The binder covers a patch of a bacterial NUDIX hydrolase made mostly of loops, with short stretches of strand and helix, where aromatic side chains lie among acidic and basic ones.

Target: MHTLETPHLVTDIIIELVDLPDRPIVLIERKFPPYGLAIPGGFVDVGERVEQAAIREALEETTLSVTLKALLGIYSDPARDRRSHTASAVYVAEAHGTPIAADDAQAVRIVPVAELPLAMAFDHATILEDYLQFRHHGRCTPLRFG

Starting 72-residue minibinder: GLSLEELAALHERVMSGGSSEAEKERALEILLMAFDRFLQQGDEESAEKVRAMRLAMARNPKTYRAYKKVLR

Backbone model:
Amino acid sequence: MHTLETPHLVTDIIIELVDLPDRPIVLIERKFPPYGLAIPGGFVDVGERVEQAAIREALEETTLSVTLKALLGIYSDPARDRRSHTASAVYVAEAHGTPIAADDAQAVRIVPVAELPLAMAFDHATILEDYLQFRHHGRCTPLRFG
Amino acid sequence: GLSLEELAALHERVMSGGSSEAEKERALEILLMAFDRFLQQGDEESAEKVRAMRLAMARNPKTYRAYKKVLR
Repeated sequence: MHTLETPHLVTDIIIELVDLPDRPIVLIERKFPPYGLAIPGGFVDVGERVEQAAIREALEETTLSVTLKALLGIYSDPARDRRSHTASAVYVAEAHGTPIAADDAQAVRIVPVAELPLAMAFDHATILEDYLQFRHHGRCTPLRFG
Repeated sequence: GLSLEELAALHERVMSGGSSEAEKERALEILLMAFDRFLQQGDEESAEKVRAMRLAMARNPKTYRAYKKVLR
């Protein structure tokens, strides 16, 4: 059978908690491989705008209703996810309230940005490095050619 | 951990229909752990077979919801 094959489009959402001092971010502790901390996110569904997917995934994983503030960038290294070829559109967003893990298989962690860098799953350490440049200096995510 | 034969049997059961969403999700978790284990052992051939089983679930209407939830 001949099928079109393309990378899976995903989205990740850096959620700033605006009610807390210094606007810490929300990370997920993964309980299955790849282990470690991750930015909340997931697949973009067919028929869904990437922004819609970002808001939906943030709600599903953290119970937070977010307001998107910026597209940080596209992260598309073919090796970023050893499970499958993915490309992620990463957003910076804001939320009020307290994050709650959507299921017992994952834990939610509120992380002050001063504690970065941390060991992360996927390419998320690189993403958070770019986020700090954006957050502190207004710098755009660099182009990466390999 | 399960052998390739046991993983294939698990995969066949959830692909055939009649499994609950929780059963499909658990099968995917088992496949992910097996993939990681085979890679750590240097058994790339087995890892690729498990990866193919998992990716077939992304293409199947009966299993793609569970796939998206687990692989997020």

All structures and outcomes here come from computation, not from experiment. Each mutant is built on and compared with the reference, the best design so far. Edits are always to the binder.

## M33W and L71I

Q: M33, in helix 2, rests on the target's F32 and P33. L71, in helix 4, lies against the target's F43 and R83. What do M33W and L71I do?

A: Predicted affinity decreases, and the mutant has no reliable placement. Tryptophan's bulk or isoleucine's branching may fit poorly.

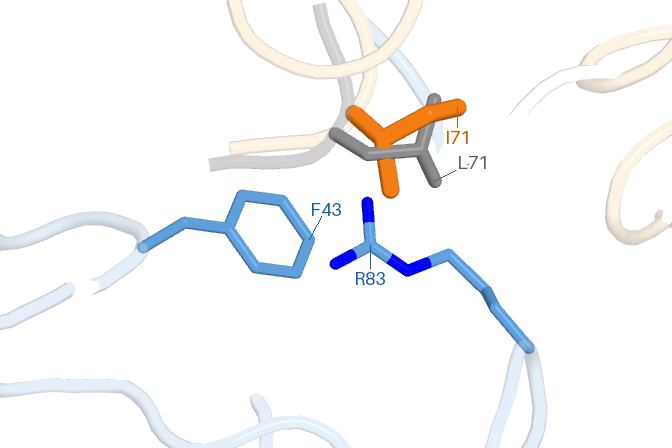
L71I beside the target's F43 and R83, with the old side chain gray, the new one orange and target residues blue. In every panel, a dashed line is a polar contact in that particular model; a bond that most other predictions lack is treated as absent in the text.

## A58L and R65Q

Q: Neither A58 in helix 3 nor R65 in helix 4 touches the target consistently. What follows from A58L and R65Q?

A: The modelled interaction gets stronger, and both edits enter the reference. L58 grazes the target's H8, while Q65 makes no lasting contact. Helix 2 trades some contacts for others, including a hydrogen bond from E29 to the target's Y35. No single change clearly explains the gain.

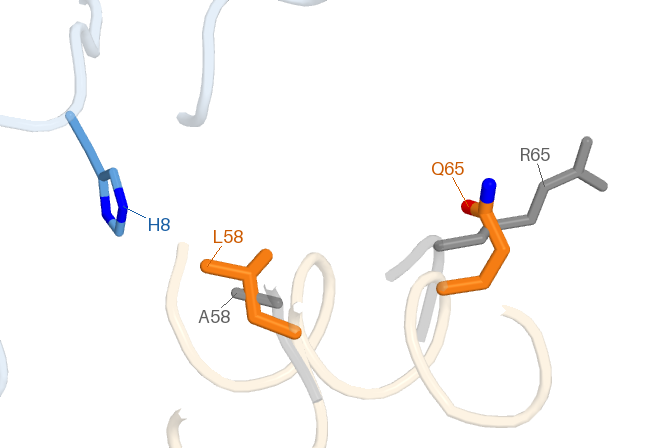
A58L and R65Q, with the target's H8.

## F35D and Y67W

Q: F35, in helix 2, brushes the target's R82, and Y67, in helix 4, leans on the target's F43. How do F35D and Y67W fare?

A: Predicted affinity falls sharply, leaving the binding position uncertain. Replacing a hydrophobic ring with a charge could unsettle helix 2, or tryptophan could crowd F43.

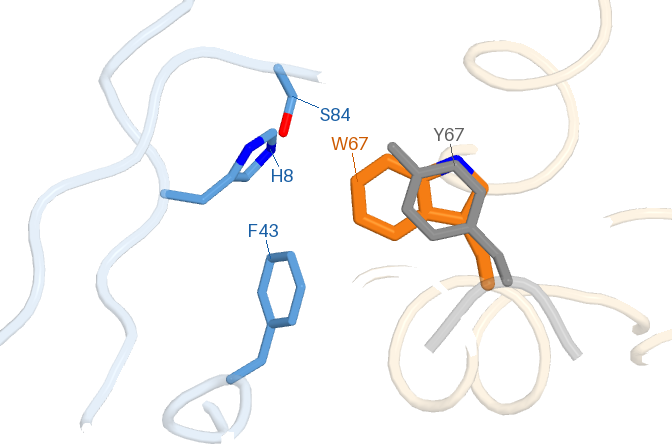
Y67W with the target's H8, F43 and S84.

## E29H and L58R

Q: E29 touches the target's F32 and P33 and hydrogen-bonds to its Y35, while L58 just reaches its H8. What about E29H and L58R?

A: The modelled interaction gets weaker. R58 gains a hydrogen bond to H8, but H29 keeps only F32. Losses along that target loop may outweigh the new bond.

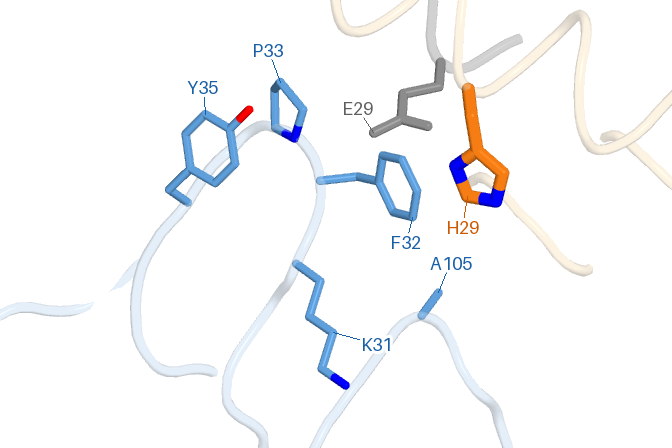
E29H near the target's F32, P33 and Y35.

## M33E and K69H

Q: M33 now skims the target's P33 and Y35, and K69, in helix 4, forms a salt bridge with the target's D103. What happens with M33E and K69H?

A: There is a large drop in predicted affinity, and no dependable pose. Mostly neutral histidine would replace the salt bridge poorly, and glutamate may be unwelcome beside nonpolar rings.

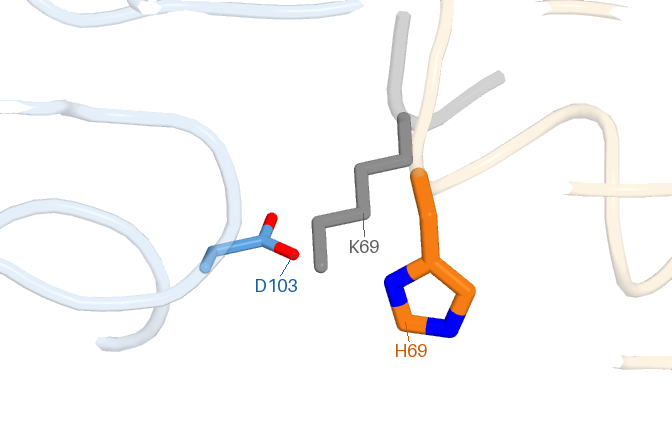
K69H with the target's D103.

## E25V and L39M

Q: In helix 2, E25 lies on the target's F32 and L39 lightly touches the target's R82. Where do E25V and L39M lead?

A: The modelled interaction gets much weaker, and the binder cannot be placed with confidence. Valine is a poorer helix former, but these modest contacts do not explain so large a loss.

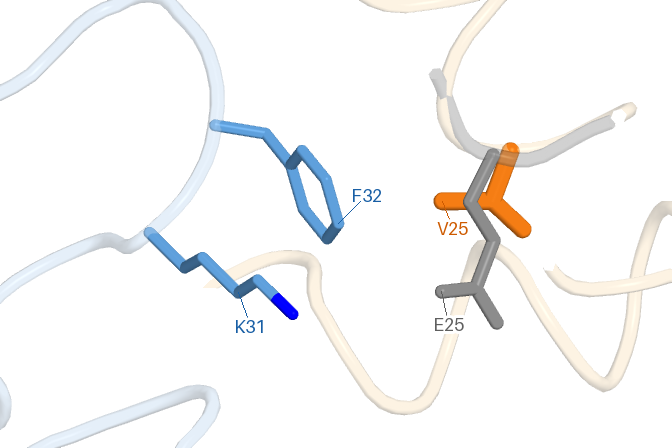
E25V, laid onto the earlier design's pose, with the target's K31 and F32.

## S3T and L71A

Q: S3, in the N-terminal loop, has no regular target partner. L71 presses on the target's F43 and R83, and its backbone hydrogen-bonds to R83. What comes of S3T and L71A?

A: Predicted affinity increases greatly, and both edits are kept. A71 gives up the packing but retains the backbone bond, and helix 2 regains contacts with the target's F32, P33 and R82 while shedding others. T3 stays out of contact, so a plausible, unproven reading is that alanine lets the binder seat better.

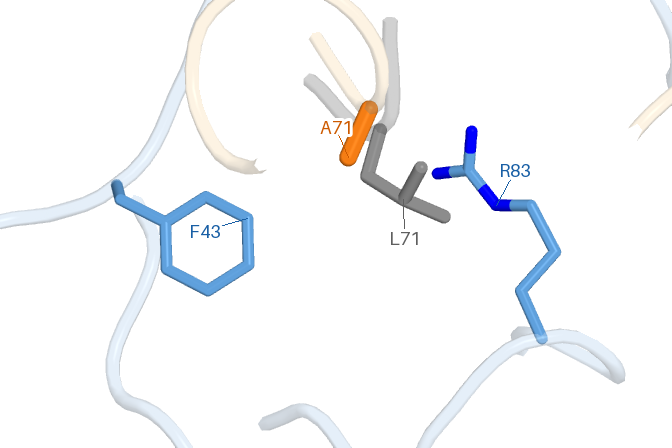
L71A with the target's F43 and R83.

## L32D and M33K

Q: In helix 2, L32 sits against the target's P33 and R83, and M33 against its F32 and P33. What is the effect of L32D and M33K?

A: The modelled interaction weakens severely, with no trustworthy pose. Two charges replace two hydrophobic side chains, and burying them against proline and phenylalanine is probably costly.

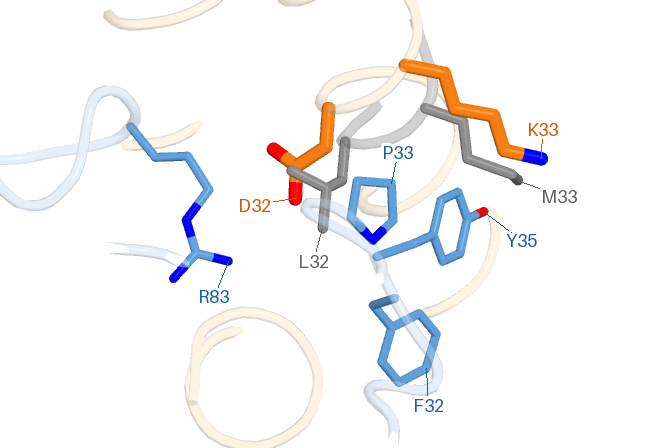
L32D and M33K with the target's F32, P33, Y35 and R83.

## L55I and K68E

Q: L55, in helix 3, touches the target's S84. K68, in helix 4, lies along the target's F43 and pairs with its D45. How do L55I and K68E turn out?

A: Predicted affinity decreases steeply, and the pose is unresolved. Glutamate would turn attraction to D45 into repulsion, though isoleucine may contribute too.

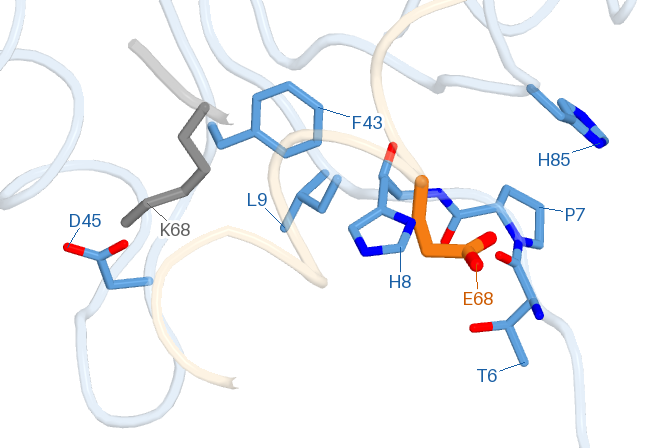
K68E, laid onto the earlier design's pose, near the target's H8, F43 and D45.

## E29R and K68E

Q: E29 rests on the target's F32, and K68 has its salt bridge to the target's D45. What if K68E comes with E29R?

A: This mutant's modelled interaction is weaker. R29 still meets F32 and E68 still meets the target's F43, but E68 now puts a negative charge beside D45. That repulsion is the likeliest cause.

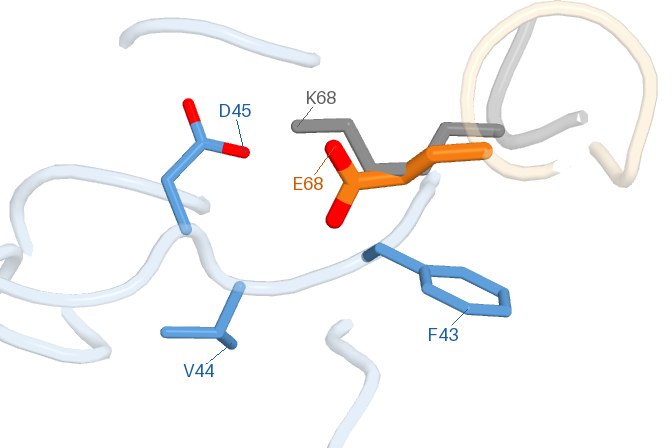
K68E with the target's F43, V44 and D45.

## L55F and R72Y

Q: L55 contacts the target's S84. The C-terminal R72 forms salt bridges with the target's E57, E60 and E61, plus a backbone hydrogen bond to its R30. What do L55F and R72Y bring?

A: Predicted affinity plunges, and no convincing pose emerges. Tyrosine cannot balance that glutamate cluster, a likely cost, and phenylalanine may also be too big at 55.

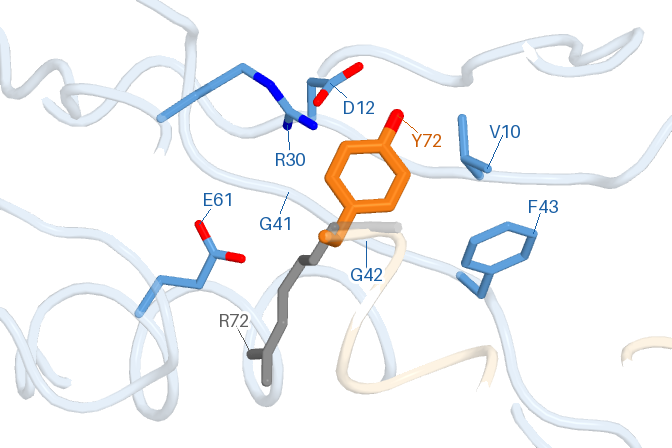
R72Y near the target's R30, F43 and E61.

## M33L and A71R

Q: M33 covers the target's F32 and P33, while A71 bonds through its backbone to the target's R83. How does the design respond to M33L and A71R?

A: The modelled interaction becomes far weaker. L33 preserves both contacts. R71 keeps the backbone bond and packs against the target's F43 and R83, but brings its positive charge close to R83. Repulsion and crowding there seem the likelier culprits.

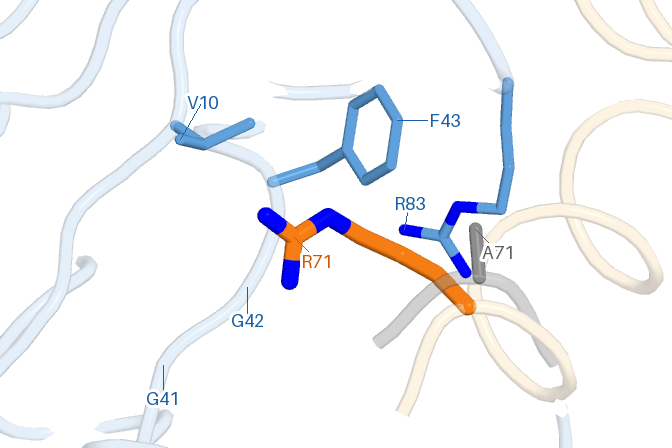
A71R near the target's F43 and R83.

## L28A and R54M

Q: L28, in helix 2, makes no persistent target contact, and R54, in helix 3, sits near the target's like-charged R83. What changes with L28A and R54M?

A: Predicted affinity increases, and the reference takes both edits. M54 packs against R83, while A28 remains out of contact. Swapping repulsion for nonpolar contact probably helps, although other contacts shift too, including a new hydrogen bond from the binder's Y64 to the target's D45.

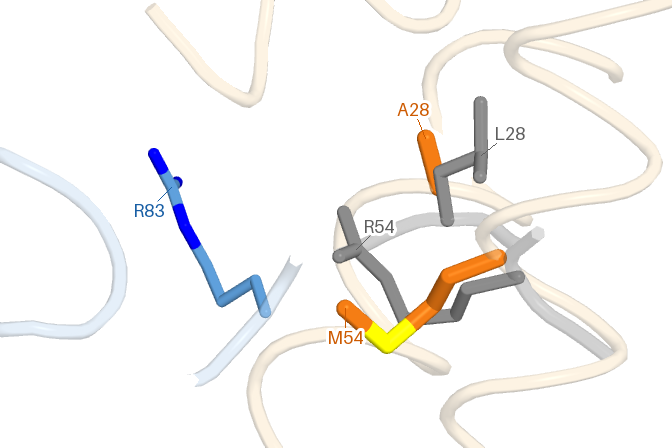
R54M and L28A, with the target's R83.

## E29N and L55H

Q: E29 meets the target's F32, and L55 its S84. What results from E29N and L55H?

A: The modelled interaction gets considerably weaker. N29 holds on to F32, but H55 leaves S84 and only grazes the target's E5 and H8. The binder's A71 also loses a backbone bond to the target's R30, so histidine may disturb the wider fit.

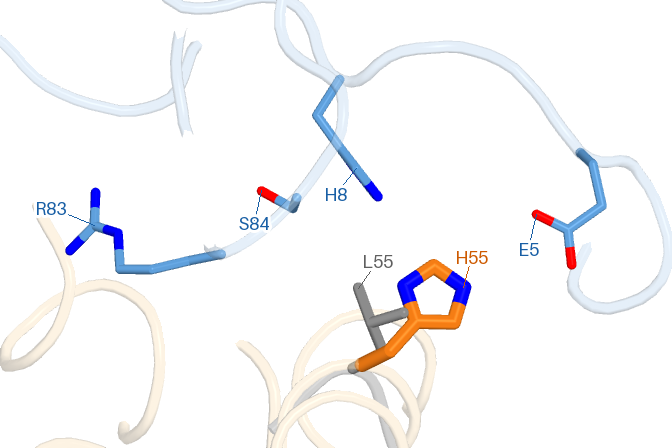
L55H with the target's E5, H8, R83 and S84.

## L55V and R59N

Q: In helix 3, L55 touches the target's S84 and R59 forms a salt bridge with its E5. What do L55V and R59N do?

A: Predicted affinity is essentially unchanged, so the reference stands. V55 now contacts E5, and N59 hydrogen-bonds to the target's H8, perhaps offsetting the lost contacts.

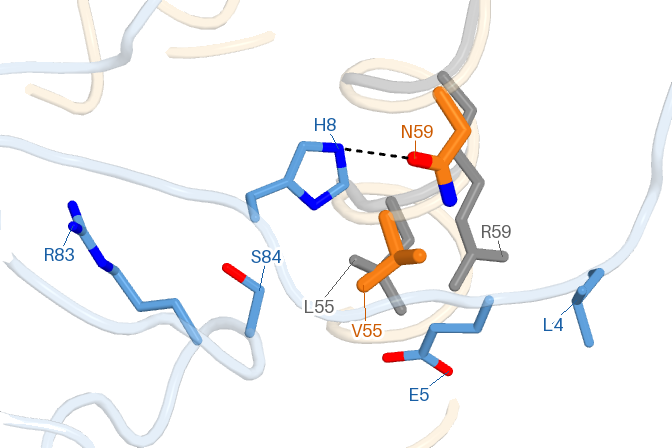
R59N and L55V near the target's E5, H8 and S84.

## D36Q and R72M

Q: D36, in helix 2, lies on the target's P33. R72 pairs with the target's E57, E60, E61 and now D104, despite its nearby R56. How do D36Q and R72M compare?

A: Predicted affinity decreases heavily. Q36 keeps P33, and M72 finds the target's V10, G42 and F43, but the salt bridges are gone. Nonpolar packing apparently cannot replace them.

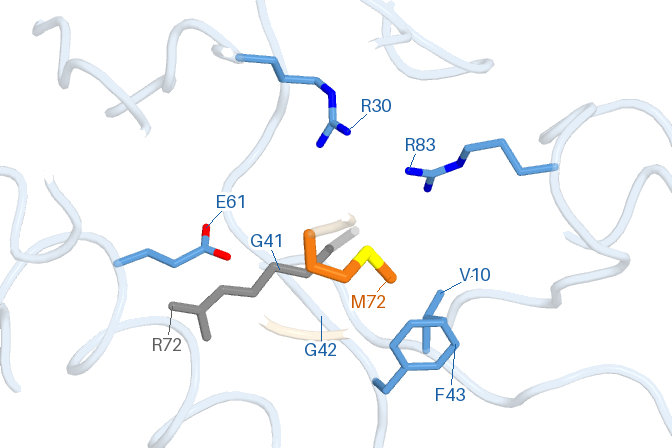
R72M near the target's V10, G42, F43 and E61.

## What this target wants

The best design carries S3T, L28A, R54M, A58L, R65Q and L71A. Its modelled interaction is far stronger than the starting design's, and its interface is confidently predicted.

Final sequence: GLTLEELAALHERVMSGGSSEAEKERAAEILLMAFDRFLQQGDEESAEKVRAMMLAMLRNPKTYQAYKKVAR

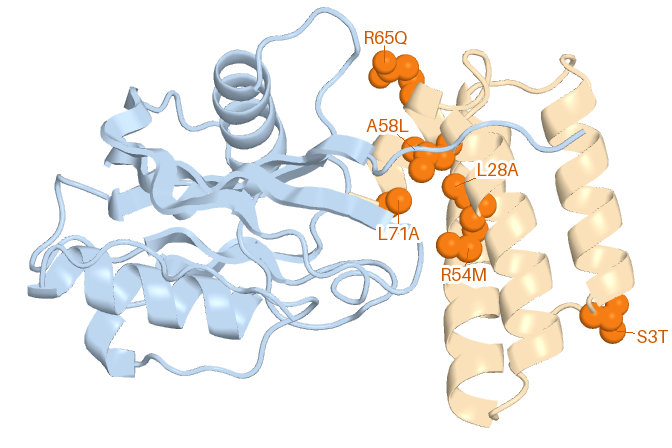
The final complex, with the target pale blue, the binder pale orange and side chains that differ from the start as orange spheres.

Edits came in pairs, so individual preferences are inferences. The predictions favor arginine at binder position 72 for the target's acidic cluster, lysine at 68 for its D45, and a small residue at 71, whose backbone bonds to its R30 and R83. They also favor hydrophobic side chains at binder positions 32 and 54 against the target's R83, at 33 against its P33, and at 58 against its H8 and F43. Binder position 55 does best with leucine, though valine is tolerated alongside asparagine at 59.

The predictions argue against charges at binder positions 32 and 33, an acid facing the target's D45, positive side chains beside its R83, and an uncharged residue at the binder's C-terminus.